Target, the DUF2171 domain-containing protein from Deinococcus: MTYSDNDPHPDVQPGMEVVCSDSYVHGHVISTSGPYLQTTDPDGRAHHLPLSAVSHVDSQVHLNMTHQELINAL

Starting nanobody, numbered sequentially along its chain: QVQLVESGGGLVQAGGSLRLSCAASGSISNVVLMGWYRQAPGKERELVAAIVIRNGRTYYADSVKGRFTISRDNAKNTVYLQMNSLKPEDTAVYYCAAASRGRSGAYWGQGTQVTVSS

Here is the predicted structure of the unmutated complex.
């Protein structure tokens, strides 16, 4: 029996691009910490996004909101 | 294509210090973030420290705050990790990482072993 992973997005890795649902590039992953994804944009501003904001992960981390929705939620 | 070469690891007694270096070369103009991550046996790779290239803003894991300092020399495309007050639990392979604009994943160095004896 393989243990279930309690981390909903265990495939999130440092350095991955983070993109909004409208394909806007938000920034890059710094780390994950508890229920949060820590990101930075190219201007050096940090954001703490809930992991529930992640829609899915492939070669990038995809958020479940558009860039405008993300701005409004911050 | 970014190449990362770490140096400075080794064996040190608890309470001691080490300084790690990571030299970046290749297509470095798009690198936006560099940092240090570590992996101890049986554990997941975790953030140690990161620095944003454009403005020098730094981020640290809680376990190293006040003991470790990340810095960079833009002219040499090199980041450093000054590790003070080392503890046995800091024992790990330390990896340098770089994130580049337009690339989905980080570039990683081969790692350097840090061993802190009690």
């Amino acid at each position: 029996m393989t243990y279930s992973d309690n981390d909903p997005h265990p495939d999130v890795q440092p350095g991955m691009e983070v993109v909004c649902s409208d394909s806007y590039v938000h920034g890059h992953v710094i780390s994950t910490s508890g229920p949060y994804l820590q990101t930075t944009d190219p201007d050096g501003r940090a954001h703490h996004l809930p992991l529930s904001a992640v829609s899915h992960v492939d070669s990038q981390v995809h958020l479940n909101m558009t860039h405008q929705e993300l701005i409004n939620a911050l | 294509q970014v190449q990362l070469v770490e140096s400075g690891g080794g064996l040190v007694q608890a309470g001691g210090s080490l300084r790690l270096s990571c030299a970046a070369s290749g297509s470095i103009s798009n690198v936006v973030l560099m940092g240090w991550y570590r992996q101890a046996p049986g554990k997941e790779r975790e953030l140690v420290a990161a620095i944003v290239i454009r403005n020098g803003r730094t981020y640290y894991a809680d376990s190293v705050k006040g003991r470790f300092t990340i810095s960079r020399d833009n002219a040499k495309n090199t980041v450093y990790l000054q590790m003070n007050s080392l503890k046995p639990e800091d024992t790990a392979v330390y990896y340098c990482a770089a994130a580049s604009r337009g690339r989905s994943g980080a570039y990683w160095g081969q790692g350097t072993q840090v061993t802190v004896s009690s």

All structures and binding outcomes here are predictions, with no experimental measurements behind them.

### Positions 54 and 100

Problem: Would Arg54→Lys with Ser100→Ala be a predicted gain or loss for binding?

Solution: Neither, so the starting design remains the template. In CDR2, lysine keeps arginine's salt bridge to target Asp43, though not its packing. In CDR3, position 100 hydrogen-bonds to target His28 through its backbone, which alanine can do equally well.

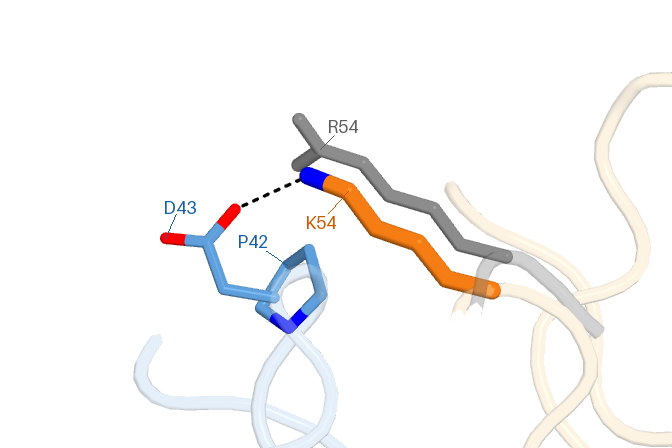
Arg54→Lys beside target Pro42 and Asp43, with the old side chain gray, the new one orange and target residues blue. Each close-up shows one of several predicted models, with close polar atoms joined by dashes; some don't hold up in repeat predictions, and the text doesn't count them.

### Positions 33 and 105

Problem: Rate Leu33→Thr with Gly105→Gln: predicted to help, hurt or be neutral?

Solution: It hurts badly. Leu33 in CDR1 rests against target Thr40, while Gly105 in CDR3 grazes target Gly15 and Met16. The variant has no reliable docked model. Threonine may offer too little hydrophobic surface, or glutamine may crowd the loop.

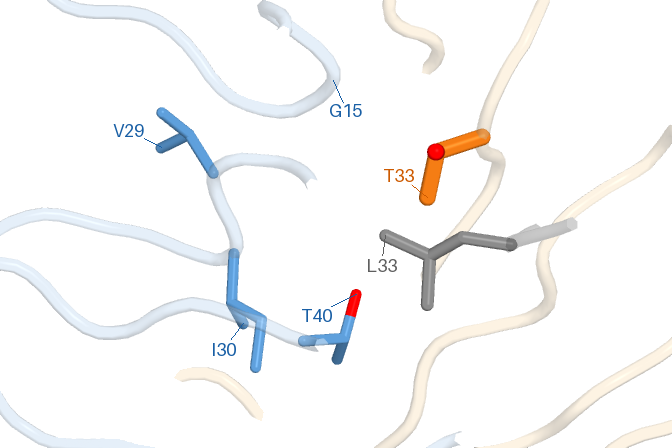
Leu33→Thr with target Gly15, Val29, Ile30 and Thr40.

### Position 32

Problem: Is the Val32→Tyr variant predicted to bind more strongly or weakly than the template?

Solution: More weakly. Val32 in CDR1 lies against target His28, and tyrosine yields no dependable placement. Its larger ring may be hard to accommodate in these surroundings.

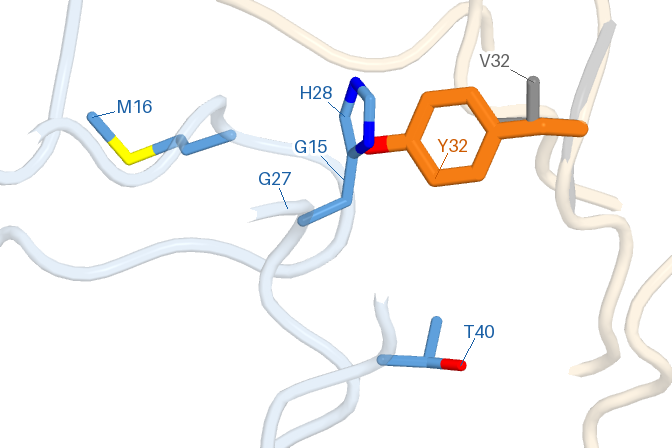
Val32→Tyr, laid onto the template's pose, near target Gly27, His28 and Thr40.

### Positions 102 and 103

Problem: Would Gly102→Asn with Arg103→Gln be a computed gain or loss?

Solution: A loss. In the template's CDR3, the Gly102 backbone hydrogen-bonds to target Glu17, and Arg103 brushes target Gly15, Glu17 and His28. The candidate's binding position is uncertain. Losing either glycine's flexibility or a positive charge near the glutamate could be responsible.

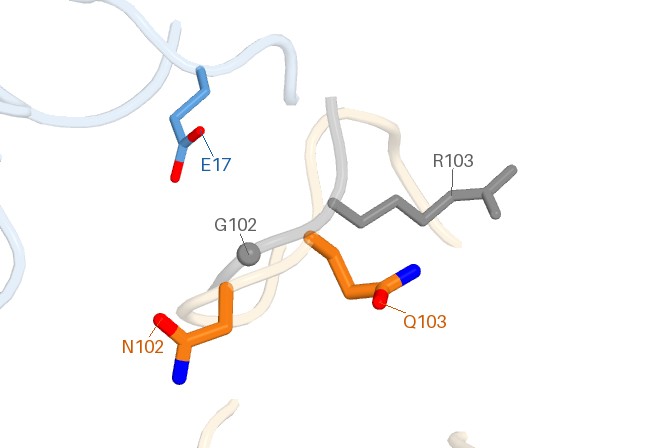
Gly102→Asn and Arg103→Gln beside target Glu17.

### Position 55

Problem: Is Asn55→Lys expected to help binding, hurt it or be neutral?

Solution: It hurts. Asn55 in CDR2 hydrogen-bonds to the backbone of target Asp43, and the lysine variant does not dock convincingly. Despite the nearby negative charge, a short polar side chain seems better suited to this backbone contact.

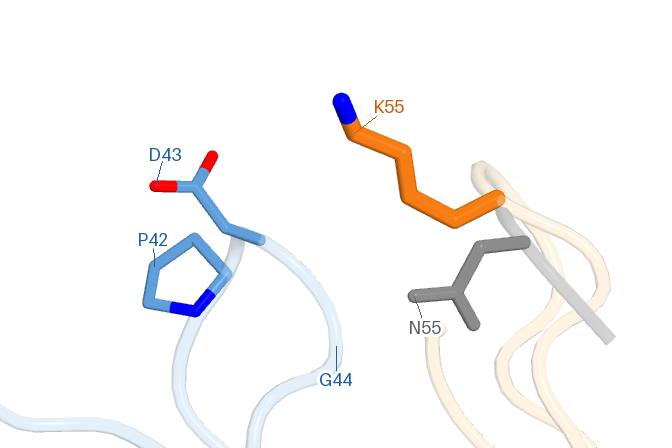
Asn55→Lys near target Pro42, Asp43 and Gly44.

### Positions 102 and 103 again

Problem: With Gly102→Gln and Arg103→His, is modelled binding stronger or weaker than the template's?

Solution: Weaker. No trustworthy pose shows whether Gly102's backbone bond to target Glu17 or Arg103's glancing contacts survive. Both pairs tried here remove the glycine and the arginine together, so neither removal can be blamed alone.

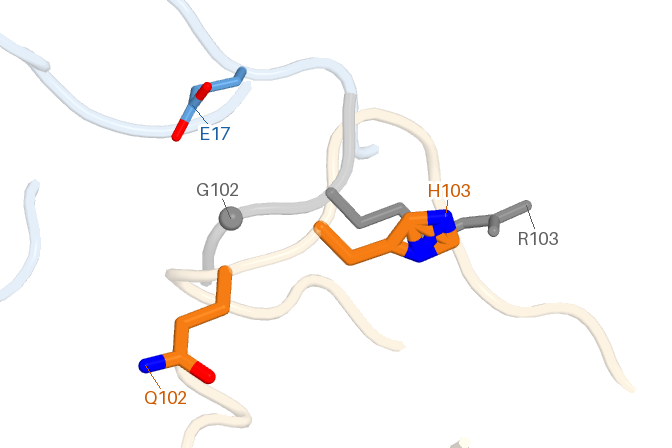
Gly102→Gln and Arg103→His beside target Glu17.

### Position 59

Problem: Would Tyr59→Leu be a gain or a loss in predicted binding?

Solution: A gain, and it becomes the template. Tyr59 in CDR2 packs against target Ile30 and Ala46 and hydrogen-bonds to the Gly44 backbone, whereas leucine only skims target Thr40 and Gly44. Binder Arg57 now leans on Gly44, but binder Leu47 leaves target Ser31, and binder Ser104 loses its bonds to target Glu17 and Ser59. These contacts do not readily explain the improvement.

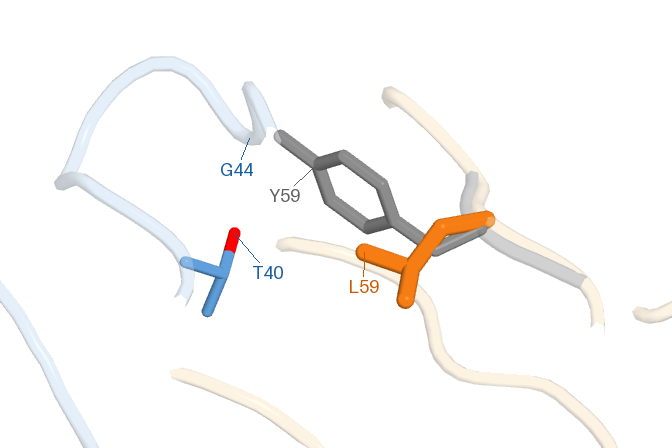
Tyr59→Leu near target Thr40 and Gly44, with the old binder laid onto the new pose.

### Positions 101 and 104

Problem: Rate the predicted effect of Arg101→Leu with Ser104→Val: helps, hurts or neutral?

Solution: Hurts. Both CDR3 residues make only light contact, Arg101 with target Glu17 and Ser104 with target Gly15, Met16 and Ser59. The variant lacks a credible pose, perhaps because hydrophobic replacements suit this polar patch poorly.

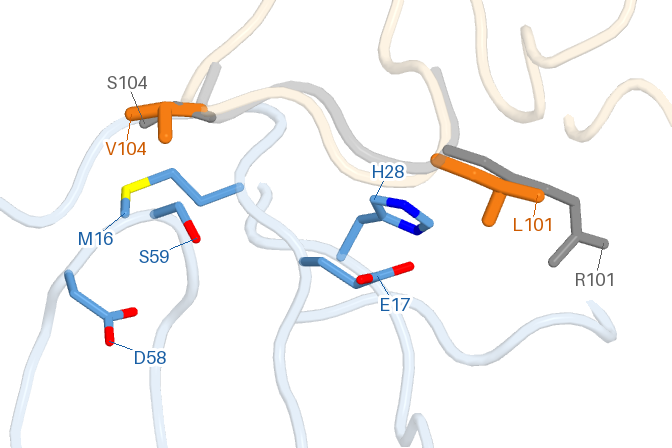
Arg101→Leu and Ser104→Val near target Met16, Glu17, His28 and Ser59.

### Position 32 alongside Leu59

Problem: Is Val32→Tyr expected to make the Leu59 template a stronger or weaker binder?

Solution: Much weaker. Valine still sits against target His28, and tyrosine again leaves the docking unresolved. The change in CDR2 apparently does nothing to accommodate the ring.

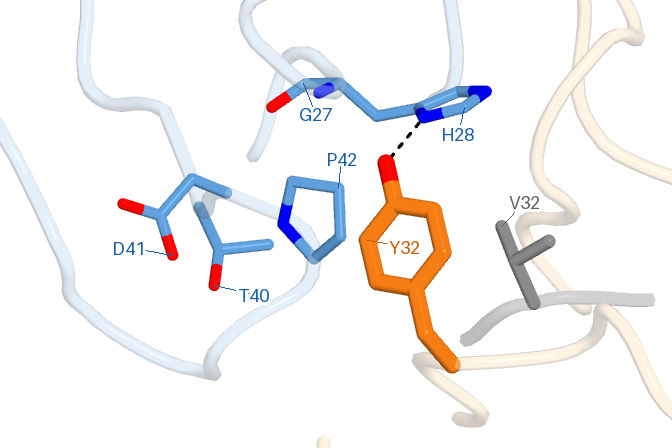
Val32→Tyr near target His28, Thr40, Asp41 and Pro42.

### Position 57

Problem: Would Arg57→Glu be a modelled gain or loss for binding?

Solution: A gain, and it is carried forward. Arg57 in CDR2 packs on target Gly44 and hydrogen-bonds to the Asp43 backbone. Glutamate bonds instead to the backbone of target Ala46, plausibly accepting a hydrogen bond where arginine's side chain can only donate.

Binder Asn55 switches its bond from target Asp43 to Gly44, while binder Leu47 and Leu59 meet target Ser31 and Ile30, respectively. CDR3 gives up Ala99's contact with target Gly15 and Gly102's bond to target Glu17.

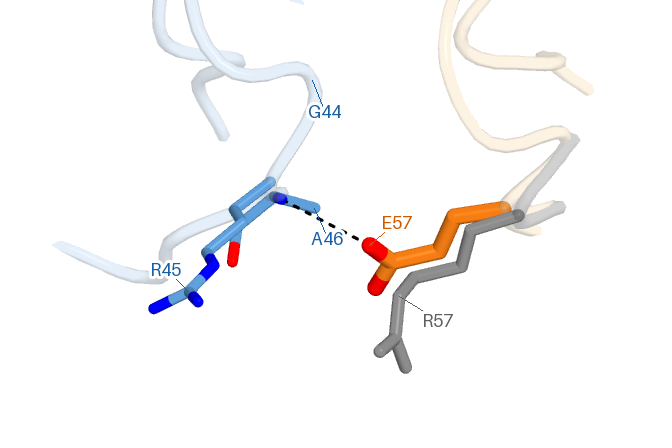
Arg57→Glu near target Gly44, Arg45 and Ala46, with the old binder laid onto the new pose.

### Position 99

Problem: Does Ala99→Gln help, hurt or leave predicted binding unchanged?

Solution: It hurts greatly. Ala99 in CDR3 nestles against target His28, and no reliable complex emerges with glutamine. A polar amide may be costly to bury against that ring.

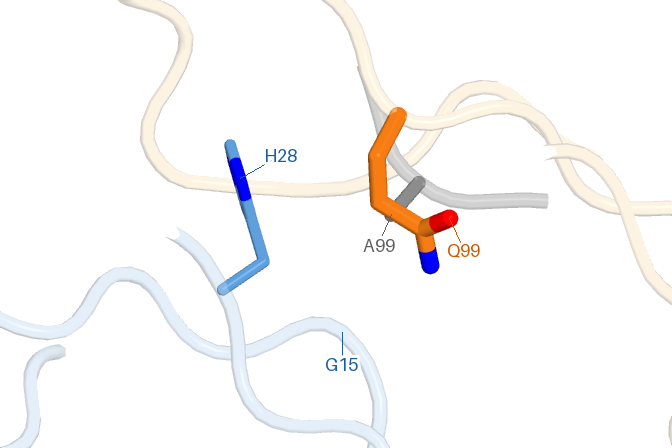
Ala99→Gln beside target Gly15 and His28.

### Positions 100 and 104

Problem: Is the variant with Ser100→His and Ser104→Lys computed to be stronger or weaker than the template?

Solution: Far weaker. The Ser100 backbone bonds to target His28, while Ser104 now packs on target Glu17 and hydrogen-bonds to the backbones of Glu17 and Ser59. The candidate cannot be placed with confidence; either larger side chain might disrupt this close fit.

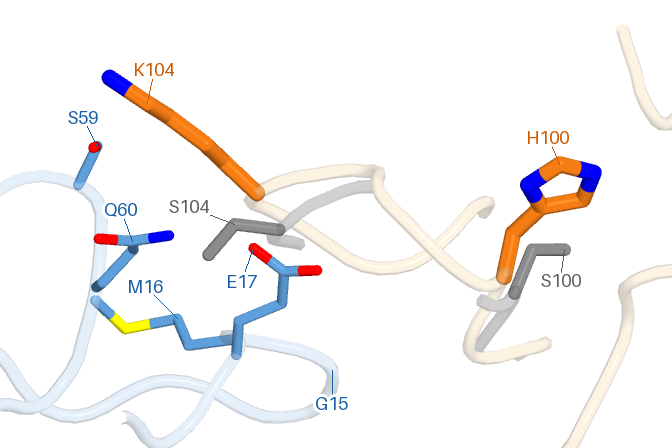
Ser100→His and Ser104→Lys, laid onto the template's pose, near target Gly15, Glu17 and Ser59.

### Position 104

Problem: Would Ser104→Val alone be a predicted gain or loss?

Solution: A large loss, with no dependable pose. Valine lacks the hydroxyl that lets serine reach the backbones of target Glu17 and Ser59, and it adds a branch. This single mutation suggests the site needs something small and polar.

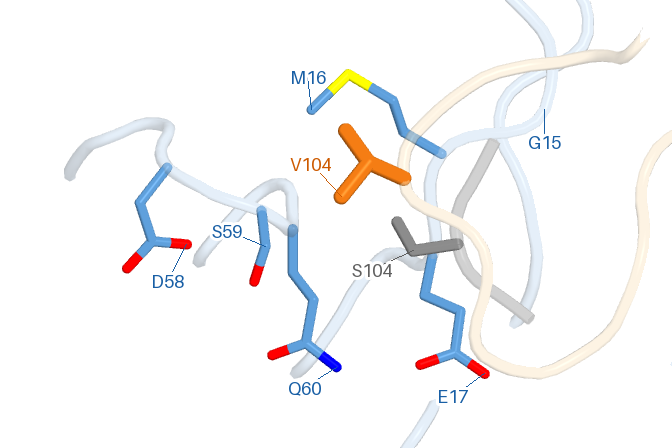
Ser104→Val near target Met16, Glu17, Asp58 and Ser59.

### Positions 54 and 103

Problem: Rate Arg54→Lys with Arg103→His: expected to help, hurt or be neutral?

Solution: It helps, and both mutations join the template. Lys54 preserves the packing and salt bridge with target Asp43, and His103 preserves the backbone bond Arg103 now makes to target His28. Unchanged contacts leave the gain unexplained, and neither mutation is tested alone.

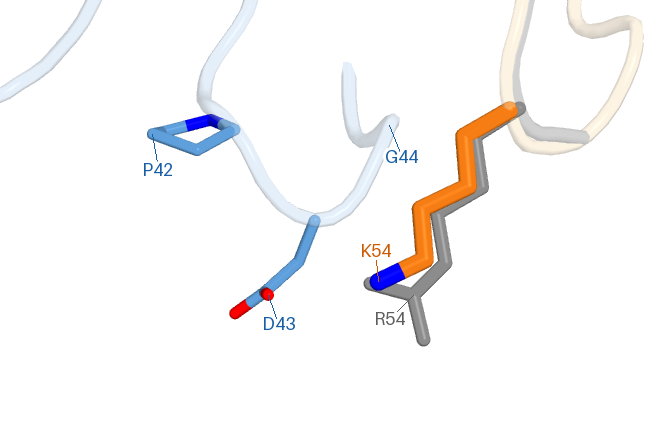
Arg54→Lys beside target Pro42, Asp43 and Gly44.

### Position 32 in the updated template

Problem: Is Val32→Tyr now predicted to give a stronger or weaker binder?

Solution: A far weaker one. Val32 is only just in reach of target His28, yet tyrosine still produces no convincing pose. Extra bulk at this position alone does not seem to restore the contact.

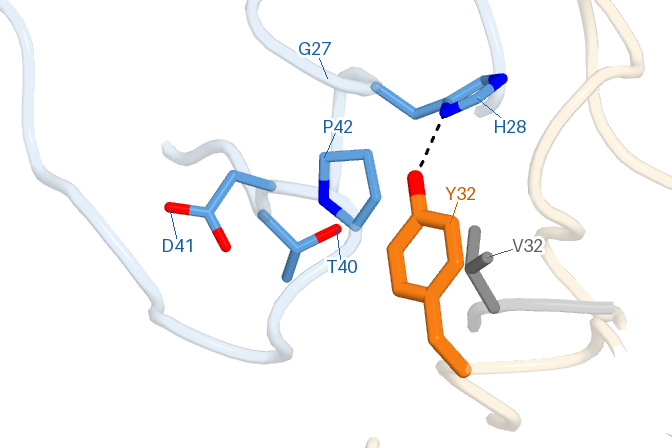
Val32→Tyr near target Gly27, His28, Thr40 and Pro42.

### Position 59 revisited

Problem: Would the reversal Leu59→Tyr be a computed gain or loss?

Solution: A large loss. Leucine packs against target Ile30 and Gln38; tyrosine keeps Ile30 and trades Gln38 for Ala46. Binder Asn55 loses its packing and bond with target Gly44, and binder Glu57 loses its bond to Ala46. The ring probably displaces its CDR2 neighbours.

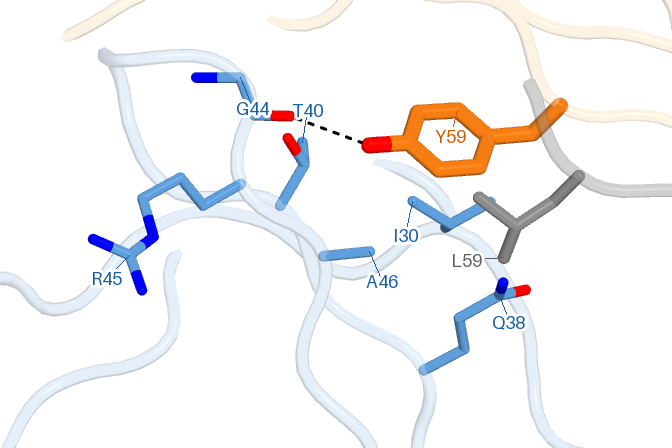
Leu59→Tyr near target Ile30, Gln38, Gly44 and Ala46.

### Positions 32 and 99

Problem: Rate Val32→Tyr with Ala99→Ile: predicted to help, hurt or be neutral?

Solution: It helps, and both are kept. Where valine hardly reached target His28, Tyr32 hydrogen-bonds to it and to the Thr40 backbone, and packs against target His28, Asp41 and Pro42. Ile99 retains alanine's contact with His28 and adds target Gly15.

Binder Arg101 gains target Pro42, and binder Asn55 moves its bond from target Gly44 back to Asp43. Binder Leu47 leaves target Ser31, and Lys54 keeps only its salt bridge. Since tyrosine alone fares poorly on this same template, isoleucine appears to enable it, perhaps by steadying the fit around His28. Isoleucine alone is untested.

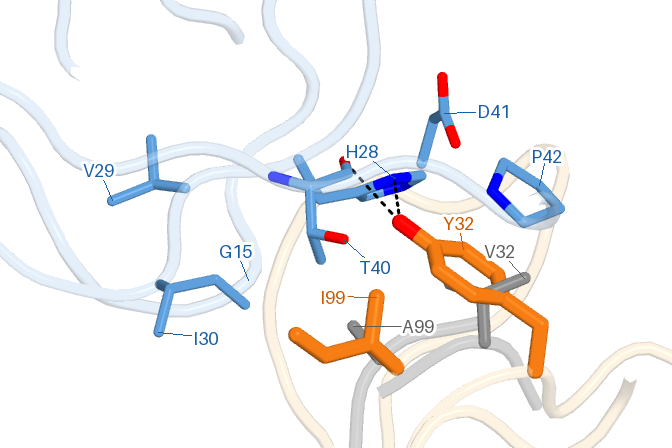
Val32→Tyr and Ala99→Ile around target Gly15, His28, Thr40, Asp41 and Pro42.

### What the predictions favor

The best design carries Tyr32, Lys54, Glu57, Leu59, Ile99 and His103. It has a confidently modelled interface and is predicted to bind far better than the start.

Its sequence: QVQLVESGGGLVQAGGSLRLSCAASGSISNVYLMGWYRQAPGKERELVAAIVIKNGETLYADSVKGRFTISRDNAKNTVYLQMNSLKPEDTAVYYCAAISRGHSGAYWGQGTQVTVSS

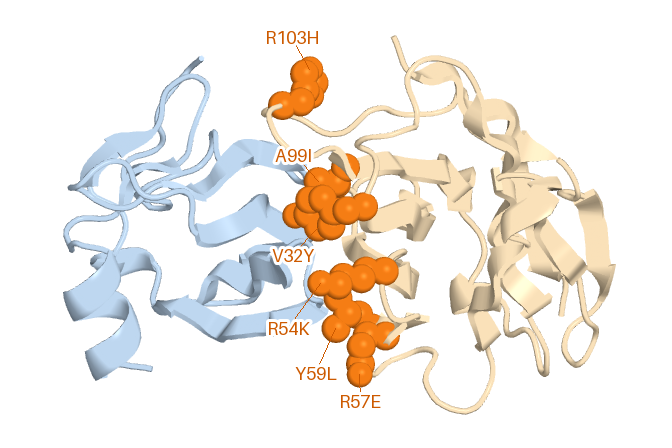
The final complex, with the target pale blue, the binder pale orange and side chains that differ from the start as orange spheres.

Around target His28, the predictions favor binder Tyr32 paired with hydrophobic Ile99, supported by backbone bonds from positions 100 and 103. Target Pro14 and Ile30 take hydrophobic and aromatic packing: binder Tyr37 and Trp108 meet the proline, and Leu33 and Leu47 the isoleucine.

At target Asp43, they favor a positive charge at binder position 54 and a short hydrogen-bonding asparagine at 55. Glutamate at 57 and leucine at 59 are preferred, although neither makes a notable contact in the final model. Small, polar binder Ser104 suits the backbones of target Glu17 and Ser59, while binder Gly105 and Ala106 pair backbone to backbone with target Gly15 and Pro14.

In the binder, the predictions argue against Tyr32 without Ile99, lysine at 55, tyrosine at 59, glutamine at 99 and valine at 104. Replacing Leu33, Arg101, Gly102 or Gly105 also looks risky, though that evidence comes only from paired mutations.